# Reading a minibinder interface, one step at a time

The starting design is an 86-residue minibinder that rests two helices and the loop between them against its target, a gammaproteobacterial Activator of Hsp90 ATPase homologue 1/2-like C-terminal domain-containing protein.

Target sequence: MITDSTVSSDEILIHAPIKLVWEILVDFGNYRAWNDFCPKCEAELTLGSPITMQVDLGFGLQEQVEYICRIEPPRAIAWKMNTQPGDPVHALRTQTLEAVDDATTRYVSIDEFSGEGVPMMMETLGAAVETGFNQCGYGLKKYSEQRYAAQAAEGSAKTSEGEKQ

Starting binder: DERLRRALEAPSRRQRDALRARARELAAEGRPVTPTDVFKVLIDNQPRRQRGPAAAVRLIRDAFVIMEHVPGGDPEALLALLDQVS

Backbone model:
């Protein structure tokens, strides 16, 4: 969805527990396994850390460096463009997870833009960002559900409870 | 002005020629140049691999800097500015 100042993914239902989805989302070194929008990502999971990404908005891979500014396990992570006061465009990306139930998670990715140049940014890149956010979100869905199914199959091979597994 | 000079010198020859062509088109139509016109010309003549968010922000900034020096969006004033650096 695109508004005057925001771009968001679909609300994506992922049939996996929120803790599993979160672990996948913040495992930056493994993005190549599932994230066609951002197949390479390097960061420490720490406020203020640079997050160095290779991003494909439909124009080929381009390096994008942003800064982590919110970490709220297992519900939210955000990073922002390195811009200064007075710059014509500022951007903040927030990815959120919400537990619908013990085995279902809702995912949304939202970019919030501000500044005098936002109309130009939105006209040029808004649709590409929306597409990329959905590629990311549906990739996360597919991979999380595969991991959860694999865990369920492994768990059903063990008949005793109690467990030390 | 250093900001203006950098904004006028950063474009490639292709980008500057396209901007002159757009200014002449707008002059013929009796229409002003806007920051959007400048940005669109610059980004459309940027190599595709260089059209990411950081590049877009930079070109938007340059468009605003250039248009600060083009009173009323006068296409002839923009043409004169472009001639100062070529």
């Amino acid at each position: 969805m695109i508004t005057d100042s925001t771009v968001s993914s679909d609300e994506i239902l992922i049939h996996a527990p929120i803790k599993l989805v979160w672990e996948i989302l913040v495992d930056f070194g493994n993005y190549r396994a599932w994230n066609d929008f951002c197949p390479k990502c390097e960061a420490e999971l720490t406020l203020g850390s640079p997050i160095t990404m290779q991003v494909d908005l439909g124009f080929g891979l381009q390096e994008q460096v942003e800064y982590i500014c919110r970490i709220e396990p297992p519900r939210a992570i955000a990073w922002k463009m390195n811009t200064q006061p007075g710059d014509p465009v500022h951007a903040l990306r927030t990815q959120t997870l919400e537990a619908v139930d013990d085995a279902t998670t809702r995912y949304v990715s939202i970019d919030e833009f501000s500044g005098e140049g936002v109309p130009m940014m939105m006209e040029t890149l808004g649709a590409a960002v929306e597409t990329g956010f959905n590629q990311c979100g549906y990739g996360l869905k597919k991979y999380s559900e595969q991991r959860y199914a694999a865990q369920a199959a492994e768990g059903s091979a063990k008949t005793s409870e109690g467990e030390k597994q | 002005d250093e900001r203006l000079r950098r904004a006028l010198e950063a474009p490639s020859r292709r980008q500057r020629d396209a901007l002159r062509a757009r200014a002449r088109e707008l002059a013929a139509e009796g229409r002003p140049v806007t920051p959007t016109d400048v940005f669109k010309v610059l980004i459309d003549n940027q190599p595709r691999r260089q059209r990411g968010p950081a590049a877009a922000v930079r070109l938007i900034r340059d468009a605003f800097v250039i248009m600060e020096h083009v009173p009323g969006g006068d296409p002839e004033a923009l043409l004169a500015l472009l001639d100062q650096v070529s």

Binder helix 3 lies against target Met120, Glu123 and Thr124, and the loop runs past target Gly58 and Gln62. Helix 4 covers a largely nonpolar surface that includes target Leu57, Met81, Pro88, Val89 and Met121.

All structures and outcomes here are computed, with no experimental confirmation. Each step replaces binder residues in the best design so far and is compared with that design.

## The loop and the start of helix 4

Problem 1. Loop residue Arg51 grazes target Phe59, Gln62 and Leu125. How would binding shift on changing arginine 51 to lysine?

Solution. It would probably not shift, so Arg51 stays. Lysine packs against target Phe59 and makes a backbone hydrogen bond to Gln62. One long, positive side chain apparently serves as well as another.

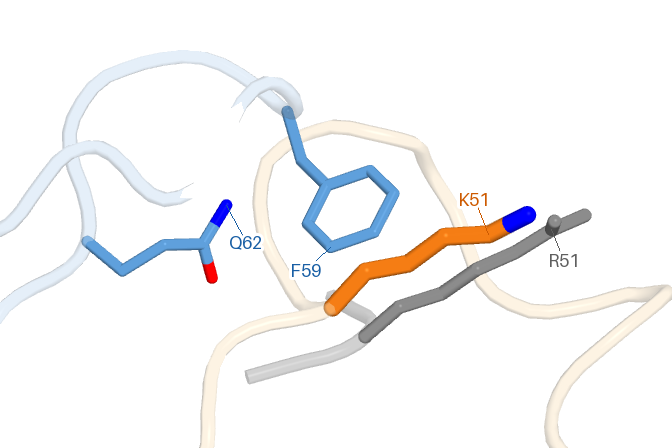
Arginine 51 to lysine near target Phe59 and Gln62, with the old side chain gray, the new one orange and target residues blue. These views use one predicted model apiece and draw its polar contacts as dashes; the text follows the consensus of the predictions, so the two can differ.

Problem 2. Pro53, in helix 4, rests on target Leu57 and Gln64. What is the expected outcome of changing proline 53 to phenylalanine?

Solution. Probably improved binding, and Phe53 is carried forward. The ring keeps the contact with target Gln64 and reaches Met81, Phe113, Met121 and Leu125. It likely fills a hydrophobic pocket that proline is too short to occupy.

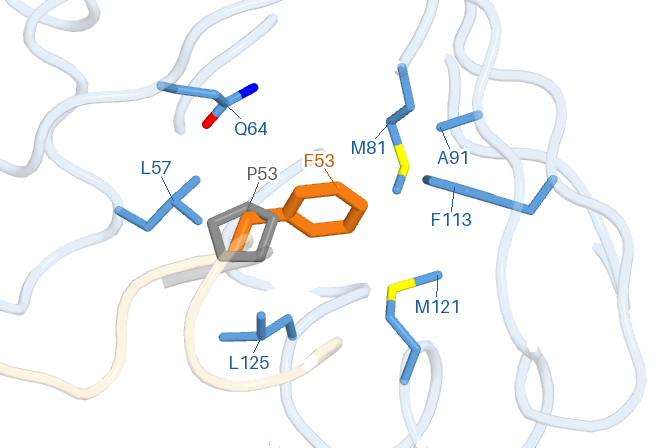
Proline 53 to phenylalanine among target Leu57, Gln64, Met81, Phe113, Met121 and Leu125.

## The helices around target Met120

Problem 3. Thr36 in helix 3 touches target Met120, Arg51 touches Phe59, and Phe64 in helix 4 covers Pro88, Glu116, Gly117 and Met120. Is the predicted effect on affinity positive, negative or null for threonine 36 to phenylalanine, arginine 51 to asparagine and phenylalanine 64 to arginine together?

Solution. Strongly negative, and none is kept. Phe36 meets target Met120 and Glu123, while Asn51 stays on Phe59. Arg64 forms a salt bridge with target Glu116 but leaves Pro88 and Gly117. Binder Lys40 loses its salt bridge to target Glu123, and Arg48 its hydrogen bond to the Gly58 backbone. Losing aromatic cover at position 64 may be costly, but the replacements cannot be judged separately.

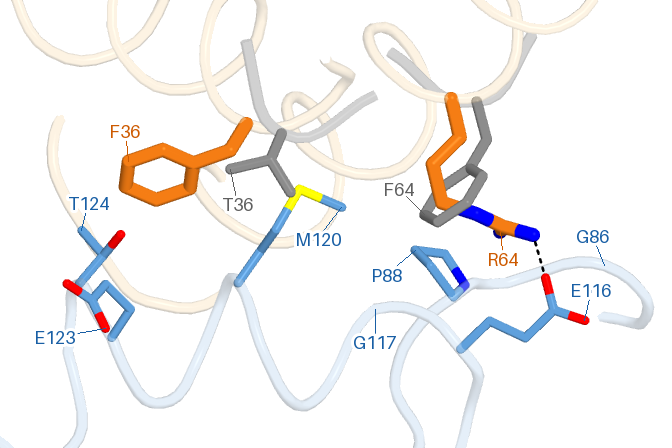
Phenylalanine 64 to arginine and threonine 36 to phenylalanine near target Pro88, Glu116, Met120 and Glu123.

## The loop beside target Phe59 and Gln62

Problem 4. Gly52, at the end of the loop, brushes target Gln62 and Leu125. Is predicted binding improved by changing glycine 52 to alanine?

Solution. No, it declines, and Gly52 stays. Alanine packs against target Gln62, while binder Arg61 loses its salt bridge to Asp87. Even a methyl group may disturb how helix 4 sits.

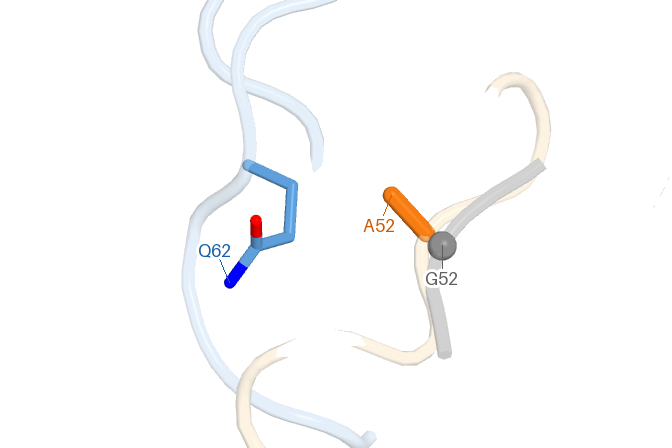
Glycine 52 to alanine beside target Gln62.

Problem 5. Starting again from Gly52 and its light contacts, what does changing glycine 52 to threonine do to the modelled interaction?

Solution. It loosens the interaction and is dropped. Threonine also packs against target Gln62, but the Arg61 salt bridge survives, so that loss cannot explain both results. More likely, this turn needs glycine's small size or backbone freedom.

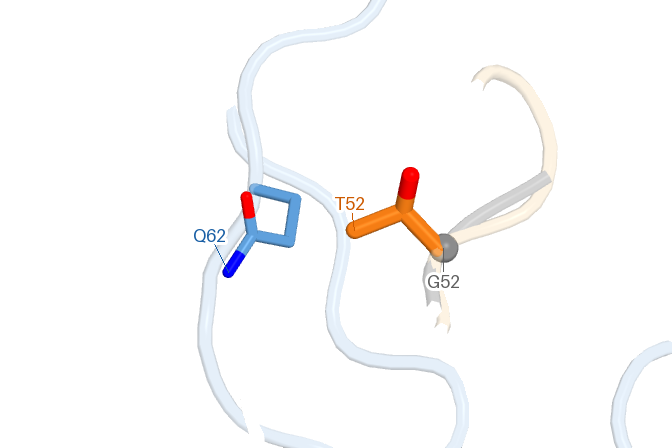
Glycine 52 to threonine beside target Gln62.

Problem 6. Loop residue Arg49 makes a backbone hydrogen bond to target Gln62. How would binding shift on changing arginine 49 to tyrosine?

Solution. It would likely stay level, so Arg49 remains. Tyrosine makes the same bond, as expected of a contact that uses the main chain.

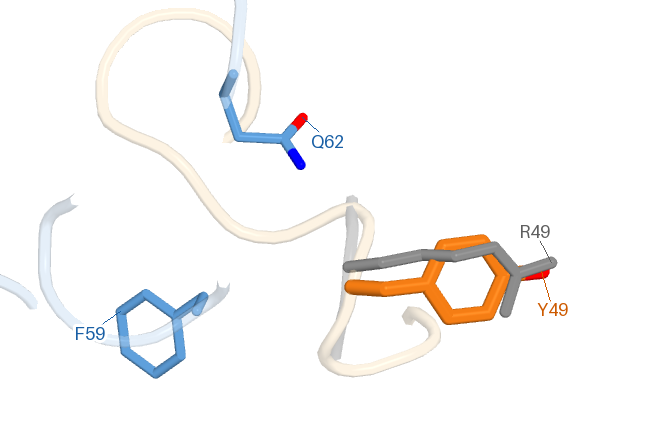
Arginine 49 to tyrosine near target Phe59 and Gln62.

Problem 7. Neighboring Gln50 only skims target Gln62. What is the expected outcome of changing glutamine 50 to phenylalanine?

Solution. Probably unchanged binding, and the replacement is set aside. Phenylalanine makes equally faint contact with target Gln62, apparently finding no nonpolar surface to bury.

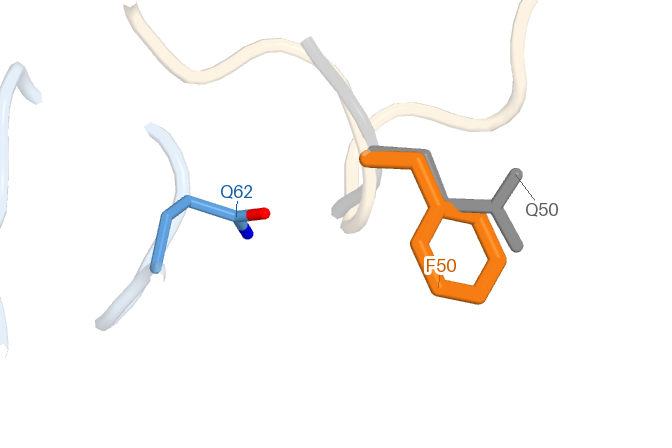
Glutamine 50 to phenylalanine near target Gln62.

Problem 8. Arg51 lies against target Phe59. Is the predicted effect of arginine 51 to valine positive, negative or null?

Solution. Null, so Arg51 stays. Valine also lies against target Phe59. Binder Ala56 gains contact with target Leu125, while Arg48 loses its bond to the Gly58 backbone. Together with the lysine result, this suggests that neither length nor charge is essential here.

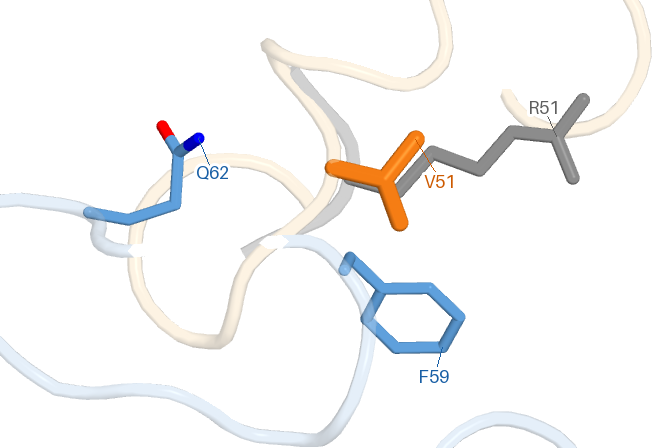
Arginine 51 to valine near target Phe59 and Gln62.

## Polar side chains on the helices

Problem 9. Thr36 sits against target Met120. Is predicted binding improved by changing threonine 36 to histidine?

Solution. Yes, it improves, and His36 is carried forward. Histidine keeps the contact with target Met120 and adds a hydrogen bond to Glu123, although binder Lys40 loses its bridge to Glu123 and Arg48 its bond to Gly58. A ring that can both pack and hydrogen bond probably suits this border between nonpolar and acidic surface.

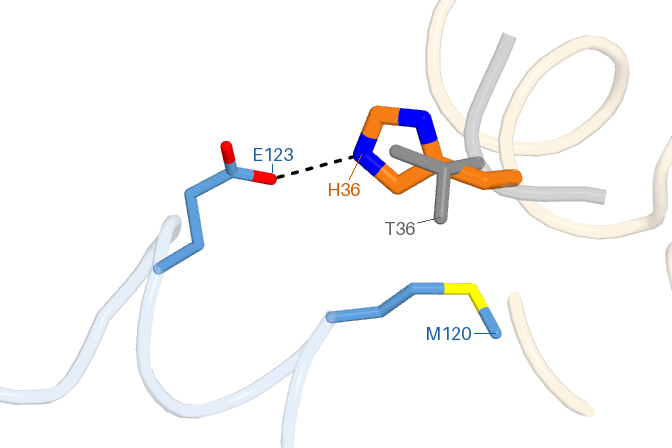
Threonine 36 to histidine beside target Met120 and Glu123.

Problem 10. Arg61, in helix 4, forms a salt bridge with target Asp87 and rests on Pro88. What does arginine 61 to glutamine do to the modelled interaction?

Solution. Nothing notable, and Arg61 remains. Glutamine stays on target Pro88 without the salt bridge, and binder Arg48 regains its bond to Gly58. The bridge seems dispensable, perhaps because water competes for these charges.

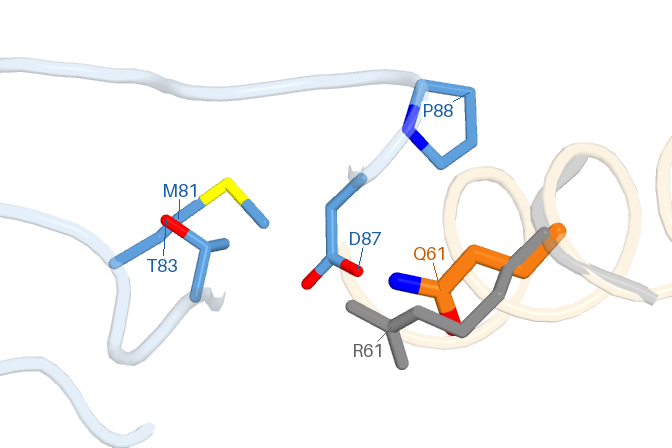
Arginine 61 to glutamine near target Met81, Asp87 and Pro88.

## The loop and its flanking helices

Problem 11. Loop residue Arg48 leans on target Phe59. How would binding shift on changing arginine 48 to isoleucine?

Solution. It would probably hold steady, so Arg48 stays. Isoleucine also leans on target Phe59, suggesting that arginine's hydrocarbon stem matters more here than its charge.

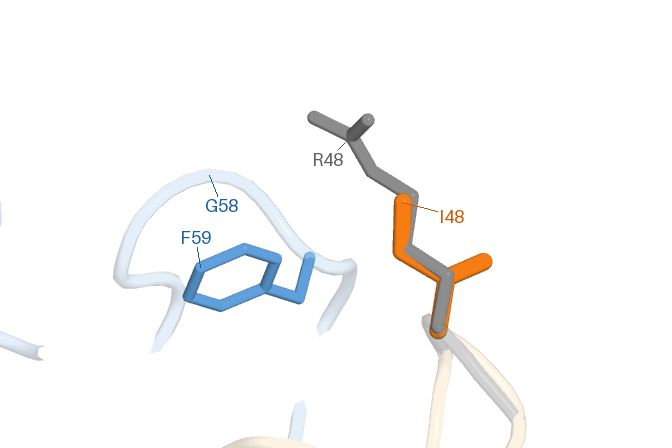
Arginine 48 to isoleucine near target Gly58 and Phe59.

Problem 12. His36 engages target Met120 and Glu123, Gly52 brushes Gln62 and Leu125, and Ile60 in helix 4 nestles among Pro88, Val89, Met120 and Met121. What is the expected outcome of histidine 36 to valine, glycine 52 to histidine and isoleucine 60 to glutamine together?

Solution. Probably much diminished binding, and all are discarded. The binder cannot be placed reliably, so its new contacts are unknown. Valine cannot make histidine's hydrogen bond, position 52 has already resisted side chains, and glutamine brings a polar group to a greasy patch. Any of these could contribute.

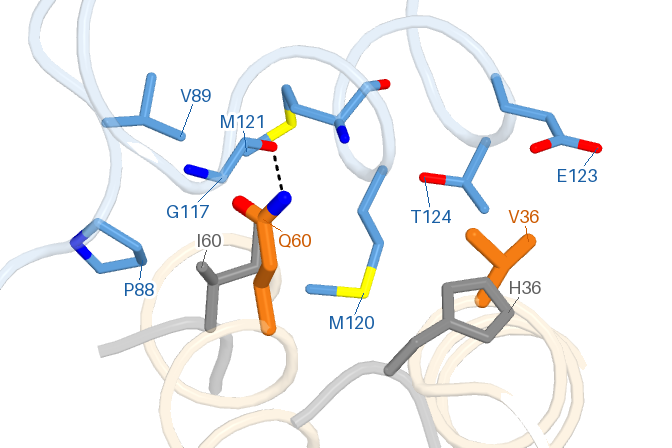
Isoleucine 60 to glutamine and histidine 36 to valine near target Pro88, Val89, Met120, Met121 and Glu123.

Problem 13. Arg49 still holds target Gln62 through a backbone hydrogen bond. Is the predicted effect of arginine 49 to lysine positive, negative or null?

Solution. Null, and the replacement is not kept. The bond persists, and binder Arg48 recovers its bond to target Gly58. As with tyrosine, the side chain seems to matter little.

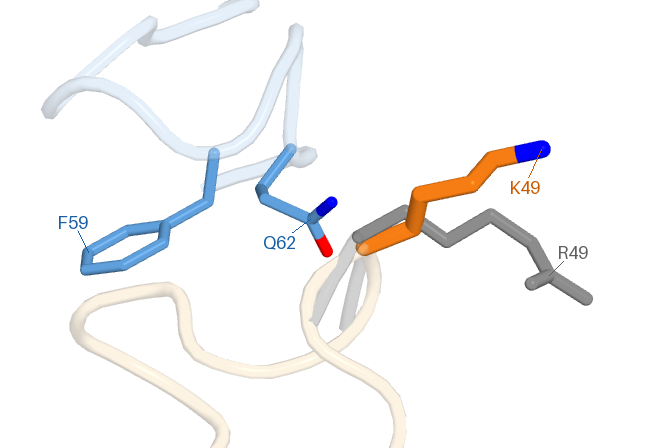
Arginine 49 to lysine near target Phe59 and Gln62.

## Helix 4 and the adjoining loop

Problem 14. Val57, in helix 4, contacts target Met81 and Val89. Is predicted binding improved by changing valine 57 to glutamate?

Solution. No, it is on a par, and Val57 stays. Glutamate keeps target Met81 but leaves Val89. Binder Gly52 gains a backbone hydrogen bond to target Gln62, and Ala56 meets Met121. These gains may offset the loss, or the charge may remain exposed to water.

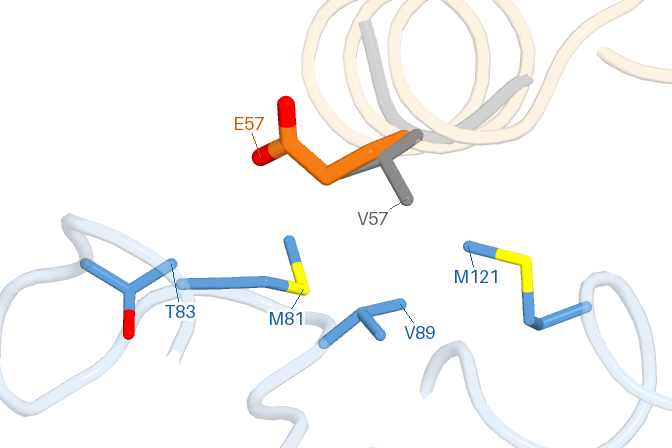
Valine 57 to glutamate near target Met81, Val89 and Met121.

Problem 15. Arg51 touches target Phe59, Ala54 in helix 4 grazes Glu63, and Arg61 engages Asp87 and Pro88. What do arginine 51 to serine, alanine 54 to isoleucine and arginine 61 to threonine together do to the modelled interaction?

Solution. They loosen it greatly, and none is kept. The binder shifts, leaving Ser51 just within reach of target Gln62 and Glu63, Ile54 on Met81 and Thr61 on Met120. Binder Phe39 and Ile43 reach target Phe59, and Phe53 reaches Leu57. However, His36 and Phe39 both leave target Met120, and His36 loses its bond to Glu123. This weakened anchoring of helix 3 may explain the result, though no single replacement can be blamed.

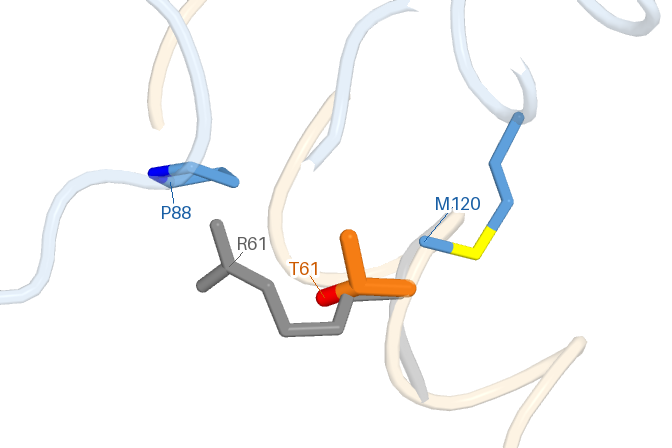
Arginine 61 to threonine near target Pro88 and Met120, with the old binder laid onto the new pose.

Problem 16. Arg49 bonds to target Gln62 through the backbone, Gln50 skims the same residue, and Arg61 engages Asp87 and Pro88. How would binding shift with arginine 49 to asparagine, glutamine 50 to serine and arginine 61 to tyrosine together?

Solution. It would probably strengthen, and all three are kept. Asn49 and Ser50 only brush target Gln62, whereas Tyr61 spreads over Pro88, Glu116, Gly117 and Met120 and hydrogen bonds to Glu116. The binder shifts here too: His36 and Phe39 leave target Met120, His36 settles on Glu123 and Thr124, and Phe39 reaches Phe59 as Arg48 leaves it. Tyrosine's broad ring and hydroxyl plausibly drive the gain, but it is never tested alone.

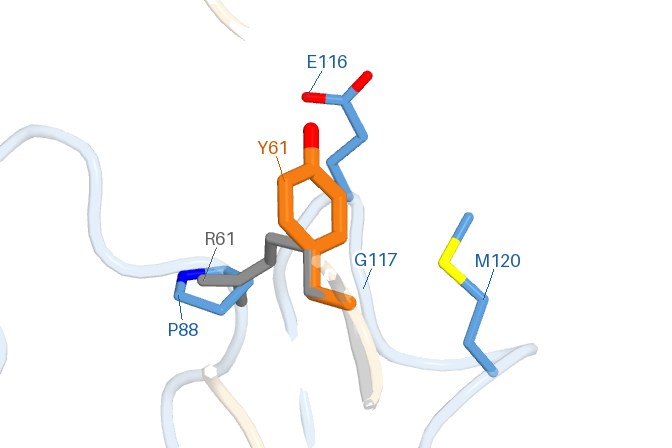
Arginine 61 to tyrosine near target Pro88, Glu116, Gly117 and Met120, with the old binder laid onto the new pose.

## The whole interface

Step 16 gives the best design overall, with a confidently modelled interface and far better predicted binding than the start. It carries His36, Asn49, Ser50, Phe53 and Tyr61.

Final binder: DERLRRALEAPSRRQRDALRARARELAAEGRPVTPHDVFKVLIDNQPRNSRGFAAAVRLIYDAFVIMEHVPGGDPEALLALLDQVS

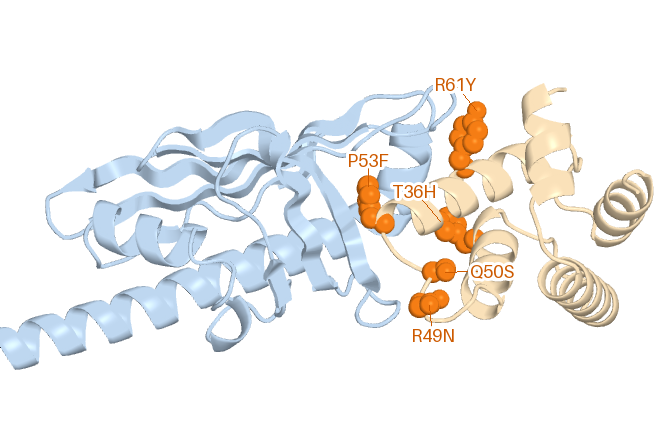
The final complex, with the target pale blue, the binder pale orange and side chains that differ from the start as orange spheres.

The predictions favor a hydrophobic center with polar-tipped rings at its edges. The clearest preferences are phenylalanine at binder position 53, in the pocket lined by target Met81, Phe113, Met121 and Leu125, and histidine at 36, beside target Glu123. Tyr61 appears to suit target Pro88 and Glu116, and nonpolar Phe39, Ile60 and Phe64 cover target Phe59, Met120, Thor124 and Leu125 between them, though none of these is tested alone.

Binder positions 48 to 51 and 57 tolerate the single replacements tried, with no predicted gain. The predictions argue against any side chain at Gly52 and, more tentatively, against polar or charged replacements for Ile60 and Phe64.